# Designing a nanobody against the UPF0102 protein A2907_02815

The target is the UPF0102 protein A2907_02815 from the Parcubacteria group; the binder is a nanobody, numbered sequentially along the chain shown.

Target sequence: MDNITTGKYGENLATEFLMKKGYRILERNFKKPWGELDIIAEHGSDIIFIEVKTQNKDNRFFIKPEENITPFKKKQLIKSAGGYLAFKRRLDNKWRIDVIAVELSVGGISDIRHIENAVTE

Starting nanobody sequence: QVQLQESGGGLVQAGGSLRLSCAASGSIFSILLMGWYRQAPGKEREFVAAILDGAFTVYADSVKGRFTISRDNAKNTVYLQMNSLKPEDTAVYYCAVLMINQPGTVYWGQGTQVTVSS

Every structure here is a computed model, and every verdict on binding comes from a predicted interface score, not from a measurement.

## 1. L32V, L52F and G104F

Problem: The starting design is the current lead. L32 is in CDR1, L52 in CDR2 and G104 in CDR3. What happens when L32V trims one greasy side chain while L52F and G104F add aromatic rings?

Solution: Together, the substitutions are predicted to impair binding severely, so the lead stays. In the lead, L32 rests on target residues I78 and K79, L52 on G83, and G104 just grazes W95. The variant has no reliably modelled pose, so its new contacts cannot be read. A bulky ring replacing glycine may crowd CDR3, but the round cannot separate the three changes.

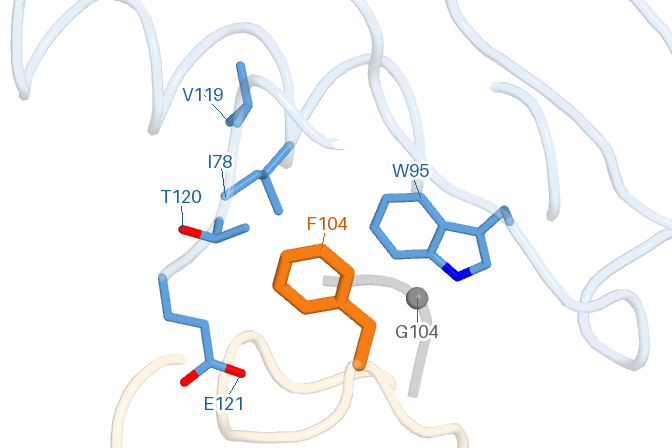
Close-up of G104F, with the old side chain in gray, the new one in orange and target residues I78, W95, V119, T120 and E121 in blue. Each close-up shows one of several predicted models, with close polar atoms joined by dashes; the discussion ignores those that don't recur across predictions.

## 2. Q102P

Problem: Q102 sits in the middle of CDR3. Can the loop take Q102P, which swaps a flexible polar side chain for a rigid ring?

Solution: The variant comes out behind in the prediction, and the lead is unchanged. Q102 has no lasting contact with the target in this lead, so no lost contact accounts for the drop. The variant's pose is not trustworthy either. Proline's stiffness may disturb the loop, which is an inference from its chemistry alone.

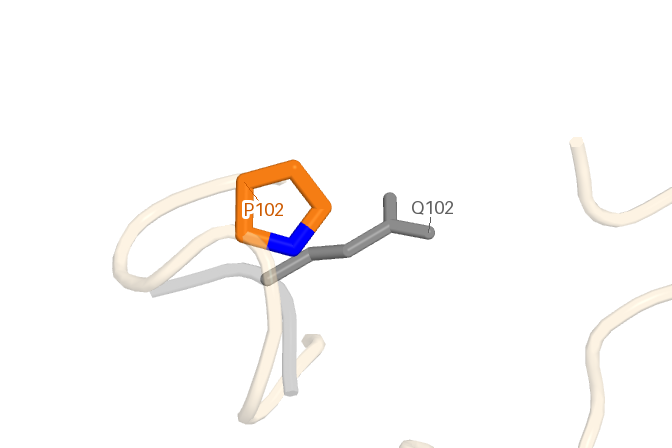
Close-up of Q102P, with the variant laid onto the earlier design's pose and no target residue close enough to be drawn.

## 3. L32N, I100Y and V106G

Problem: This round makes CDR1 more polar with L32N, and alters CDR3 with an aromatic I100Y and a stripped-down V106G. Does the exchange pay?

Solution: The trio is inferior to the current lead by the score and is not kept. Y100 does settle on the target's I78 and W95, where I100 made only slight contact with I78, K79 and E121. But N32 loses the leucine's hold on I78 and K79, and G106 loses a light touch on L91 and W95. Elsewhere, V58 gains F87, while Y37 loses a hydrogen bond to the backbone of D92 and P103 loses T120. Polar asparagine probably suits the greasy I78 less well than leucine, though its share of the result is unknown.

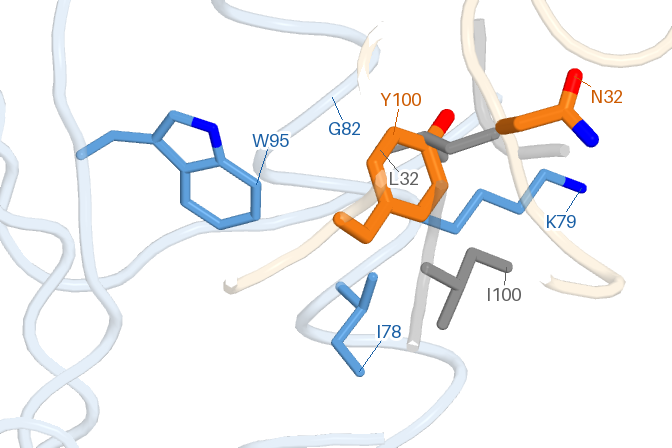
Close-up of L32N and I100Y, with the old binder laid onto the new pose and target residues I78, K79, G82 and W95.

## 4. F56I

Problem: F56 is in CDR2. What does F56I do, keeping the position greasy but removing the aromatic ring?

Solution: It is predicted to leave binding about where it was, and the lead stays. The side chain moves from the target's F87 to W34 and K79. F47 picks up A86, V58 picks up F87 and V106 picks up L91. Against that, Y37 gives up its hydrogen bonds to the backbone of L91 and D92 and its packing on D92. These gains and losses may roughly cancel.

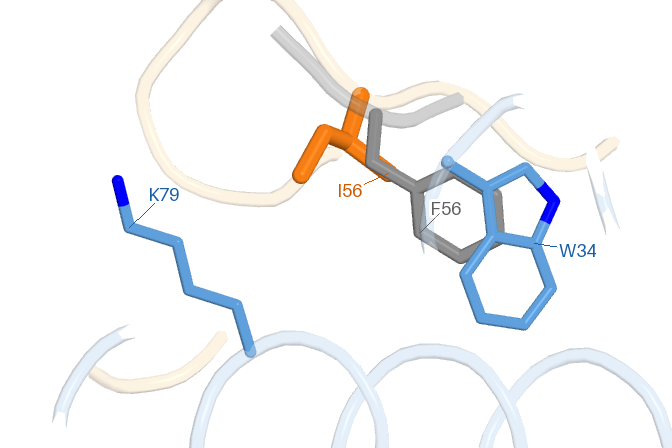
Close-up of F56I, with the old binder laid onto the new pose and target residues W34 and K79.

## 5. V106A

Problem: V106 lies near the end of CDR3. What follows from V106A, which keeps a small greasy side chain but makes it smaller?

Solution: V106A is predicted to improve binding and becomes the current lead. The residue itself does little: V106 lightly touched L91 and W95, and A106 lightly touches L91. The changes are around it. The backbone of G104 now hydrogen-bonds with the backbone of W95, T105 rests on K94, and L32 reaches G82. Y37 loses its contacts with D92, and P103 loses T120. The smaller side chain may let CDR3 settle more closely against the target.

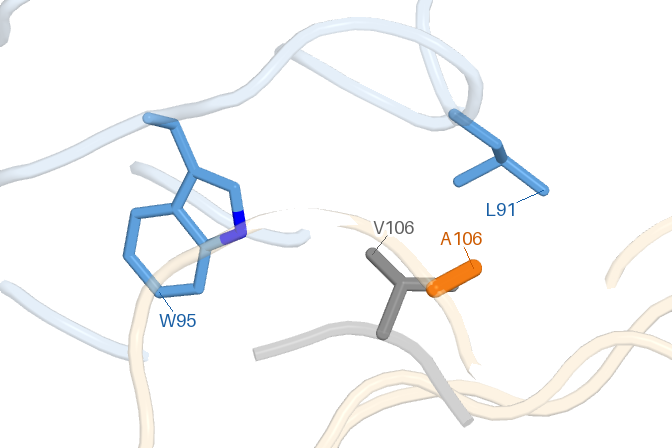
Close-up of V106A with target residues L91 and W95.

## 6. V58I, P103G and G104T

Problem: With A106 in place, V58I enlarges a greasy CDR2 side chain, P103G removes a rigid ring from CDR3, and G104T adds a small polar side chain next door. How does the set fare?

Solution: The combination comes out ahead in the prediction, and all three changes are carried forward. V58 sat on A86; I58 covers W34, G83 and F87. The backbone hydrogen bond with W95 passes from residue 104 to G103, which replaces a proline that only brushed W95 and N117. T104 lightly touches N93, K94 and W95. Y37 gains a hydrogen bond to the backbone of A86, while F47 loses R89. Isoleucine's extra size plausibly helps it fill the greasy surface, but the gain belongs to the set.

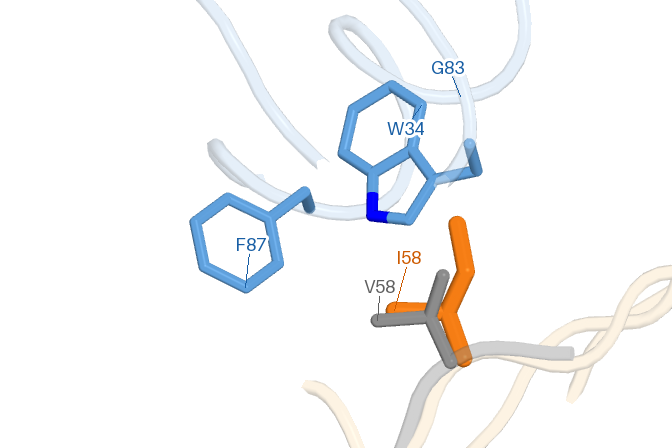
Close-up of V58I, with the old binder laid onto the new pose and target residues W34, G83 and F87.

## 7. N101P

Problem: N101 is a polar CDR3 residue just before Q102. Is proline acceptable here, as N101P?

Solution: N101P is predicted to diminish binding, so N101 remains. The asparagine's light touch on W95 disappears, although the backbone of T104 gains a hydrogen bond to W95. As the direct loss is small, the likelier cause is proline's rigidity within the loop, but the contacts do not prove it.

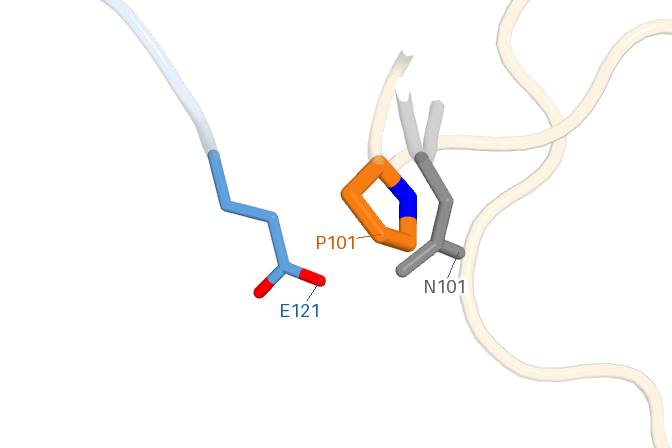
Close-up of N101P with target residue E121.

## 8. T104L

Problem: T104 arrived in CDR3 as part of a set. What if T104L makes it larger and fully greasy?

Solution: By the score, T104L is far inferior to the current lead and is dropped. T104 lightly touches N93, K94 and W95; the leucine variant yields no dependable pose to compare. A likely reason is that the bigger side chain does not fit where threonine does.

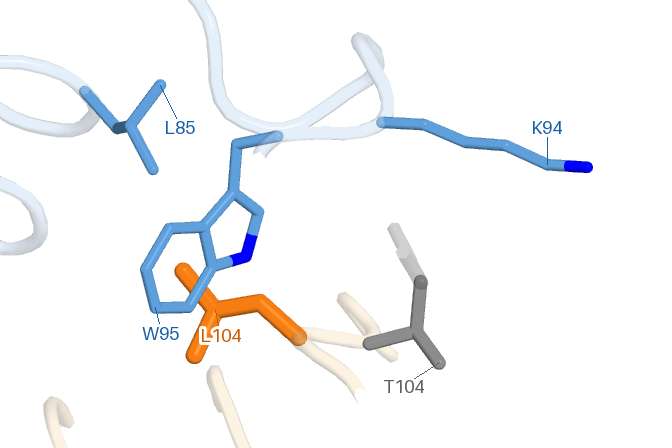
Close-up of T104L, with the variant laid onto the earlier design's pose and target residues L85, K94 and W95.

## 9. L32Q, I58V and T104Y

Problem: Here L32Q puts a polar side chain in CDR1, I58V restores the starting valine in CDR2, and T104Y places a large aromatic in CDR3. Can the interface absorb all three?

Solution: They are predicted to impair binding strongly, and the lead stands. In it, L32 rests on I78, G82 and W95, I58 on W34, G83 and F87, and T104 makes its light contacts with N93, K94 and W95. The model offers no trustworthy pose for the variant. Glutamine is probably a poor match for the greasy surface under L32, but any of the three could be responsible.

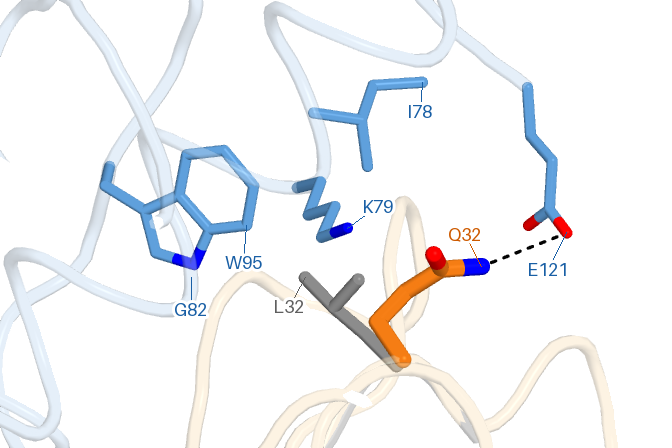
Close-up of L32Q with target residues I78, K79, G82, W95 and E121.

## 10. L52Y

Problem: L52 is a greasy CDR2 residue. Does L52Y, with its ring and hydroxyl, offer something leucine cannot?

Solution: The prediction shows no real change, and leucine stays. L52 packs against K79, G82 and G83. Y52 keeps K79 and forms hydrogen bonds to the backbone of K79 and G83, while L98 adds contacts with G82 and L85. The new polar contacts may simply offset the greasy packing given up.

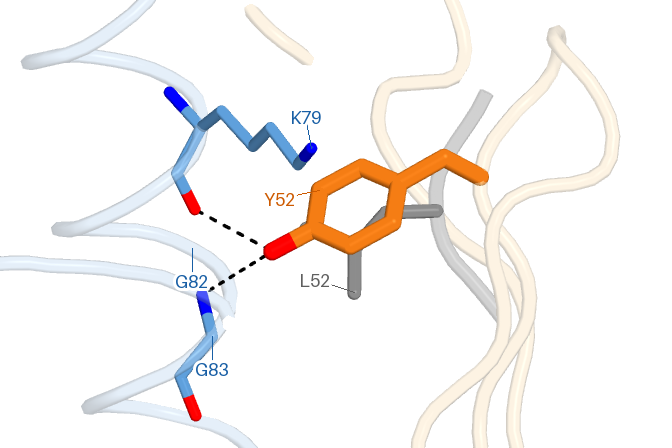
Close-up of L52Y with target residues K79, G82 and G83.

## 11. Q102H

Problem: Q102 returns to the test, this time as Q102H. Both side chains can hydrogen-bond, so are they interchangeable?

Solution: Not in this model: Q102H comes out behind in the prediction, and glutamine is retained. In the current lead, Q102 packs on W95, R96 and I97, and its side chain hydrogen-bonds to the backbone of I97 and V119. H102 instead packs on R96, N117 and T120 and hydrogen-bonds to N117. Histidine's different shape probably cannot reproduce glutamine's backbone bonding.

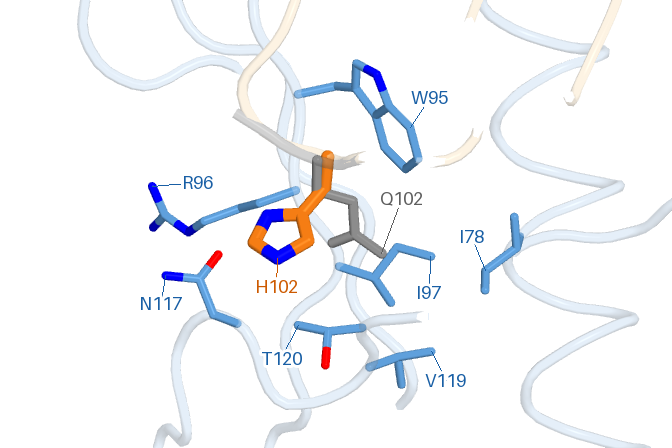
Close-up of Q102H with target residues I78, W95, R96, I97, N117, V119 and T120.

## 12. L98I

Problem: L98 opens the contacting part of CDR3. L98I preserves size and greasiness but moves the branch point. Does that matter?

Solution: It does by the score, which places L98I below the current lead. The contacts offer little explanation: I98 keeps L91 and W95 and even adds L85, while L52 loses G82. Leucine's shape may simply fit better.

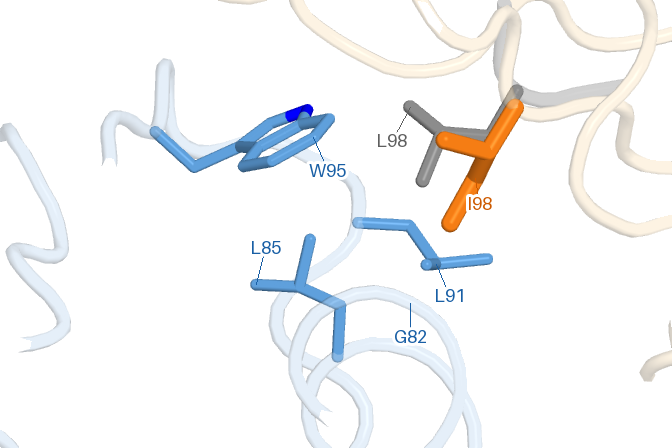
Close-up of L98I with target residues G82, L85, L91 and W95.

## 13. L32G, G103D and T105S

Problem: L32G removes a CDR1 side chain altogether, G103D adds a negative charge in CDR3, and T105S trims a nearby polar residue. What is the combined effect?

Solution: The set is predicted to diminish binding greatly and is rejected. The lead has L32 on I78, G82 and W95, a backbone hydrogen bond between G103 and W95, and T105 on D92, N93 and K94. No reliable pose shows what replaces them. Losing leucine's greasy side chain is a plausible contributor, but nothing here isolates it.

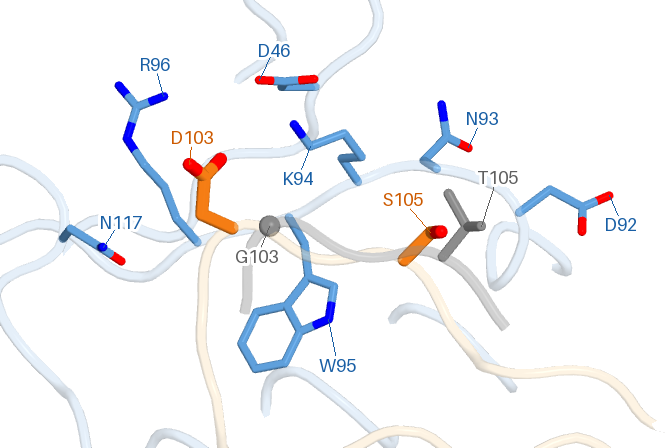
Close-up of G103D and T105S with target residues D46, D92, N93, K94, W95, R96 and N117.

## 14. L33G, F56I and N101T

Problem: L33G empties a CDR1 position, F56I revisits CDR2 in the newer background, and N101T makes a modest polar swap in CDR3. Does the design hold up?

Solution: It falls far behind in the prediction, leaving the lead in place. L33 packs on G82 and A86, whereas G33 has no stable contact. I56 exchanges P33 and W34 for K79, and T101 grazes W95 just as N101 did. L98 gains G82, but L52 loses K79 and Q102 loses I97. The missing greasy side chain at 33 is the most visible loss, though the round does not prove it decisive.

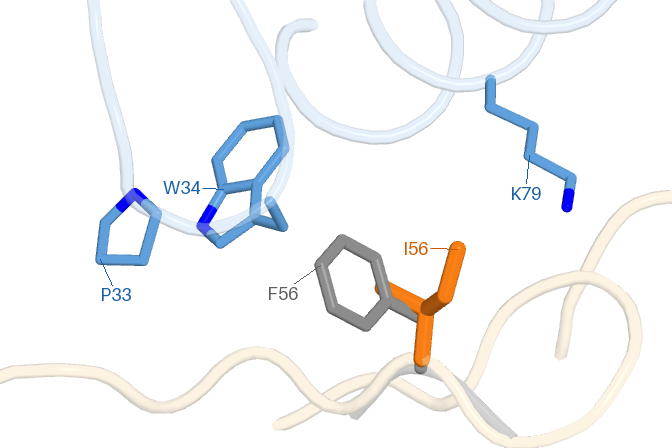
Close-up of F56I with target residues P33, W34 and K79.

## 15. A106V

Problem: A106V restores the starting valine, now alongside I58, G103 and T104. Is the position still sensitive to size?

Solution: A106V is predicted to impair binding heavily, and alanine remains. A106 packs on L91 and shares a backbone hydrogen bond with it; the valine variant has no confidently modelled pose. Valine's extra bulk may be too much for this closely held stretch.

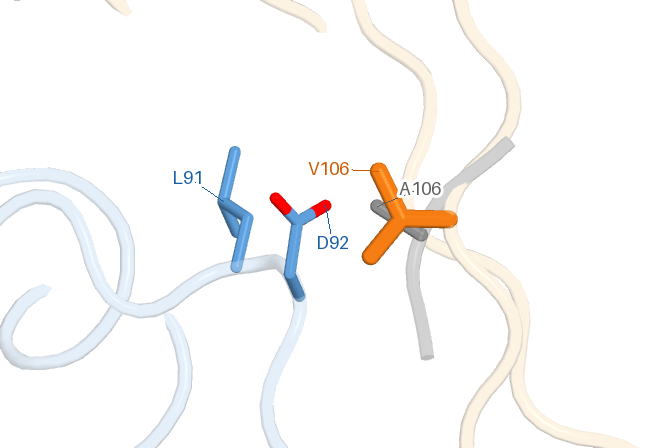
Close-up of A106V with target residues L91 and D92.

## 16. F56Q

Problem: Isoleucine has been tried at 56. What about F56Q, which gives up both the ring and the greasiness?

Solution: F56Q is predicted to boost binding and becomes the current lead. Yet the visible contacts shrink: F56 packed on P33 and W34, Q56 keeps only W34, and L52 loses G82. The contacts therefore do not explain the gain. Glutamine's polarity may suit a partly exposed edge, but that is a guess.

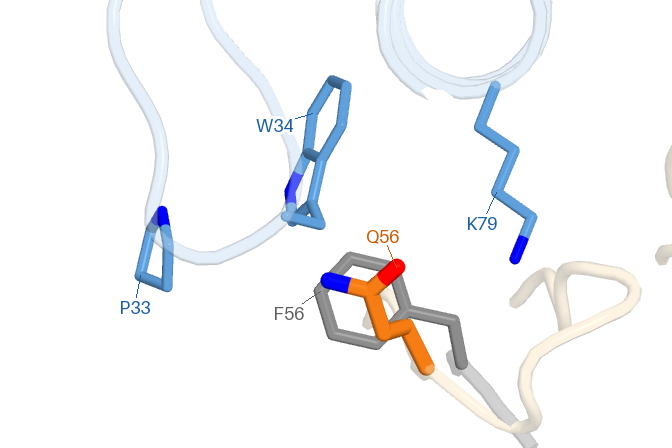
Close-up of F56Q with target residues P33, W34 and K79.

## 17. L98I

Problem: The same L98I substitution is repeated now that residue 56 is glutamine. Does the new background alter the answer?

Solution: L98I is again inferior by the score, and leucine stays. I98 touches L85 and A86 as well as L91, the one residue L98 packs on, and Y37 gains R89. More contact without a better prediction means the contact list misses the cause; side-chain shape remains the simplest guess.

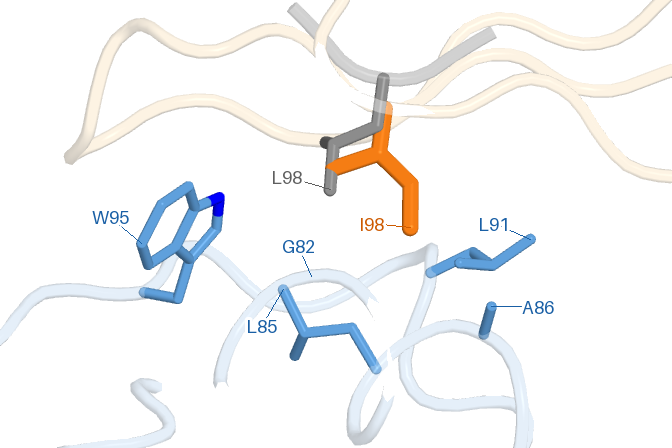
Close-up of L98I with target residues G82, L85, A86, L91 and W95.

## The final design

The overall best is the lead from round 16, carrying F56Q, V58I, P103G, G104T and V106A. It is predicted to bind far better than the start, with a confidently modelled interface.

Final nanobody sequence: QVQLQESGGGLVQAGGSLRLSCAASGSIFSILLMGWYRQAPGKEREFVAAILDGAQTIYADSVKGRFTISRDNAKNTVYLQMNSLKPEDTAVYYCAVLMINQGTTAYWGQGTQVTVSS

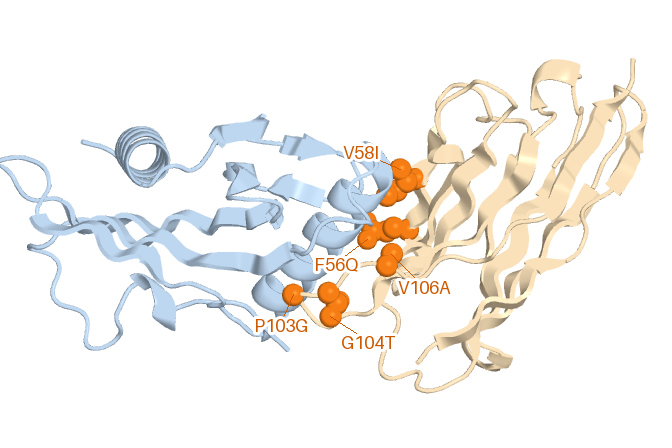
The whole final complex, with the target in pale blue, the binder in pale orange and the side chains that differ from the start as orange spheres.

## What this target wants from a binder

The predictions favor a greasy core flanked by polar contacts. L32 covers I78, K79, G82 and W95, and L33 covers A86. Every replacement tried at these positions fared worse, though always alongside other changes. I58 spans W34, G83 and F87, and its larger size looks useful but was never tested alone. L98 is better supported: isoleucine lost on its own in both backgrounds. Position 52 is more forgiving, since tyrosine matched leucine.

In CDR3, the predictions favor glutamine at 102, where its side chain bonds to the backbone of I97 and V119; proline and histidine each scored worse alone. Keep 106 small but not absent: alanine beat valine in both directions, while glycine failed only within a set. At 104, threonine is favored over leucine, and the larger aromatics appeared only in failed sets. G103 shares a backbone hydrogen bond with W95, but its own benefit is unproven. Avoid proline at 101.

At the edge, Q56 is favored over phenylalanine for reasons the contacts do not show. The target's R89 is positively charged, and E44 forms a salt bridge with it in the final model, so a negative side chain is a sensible partner there.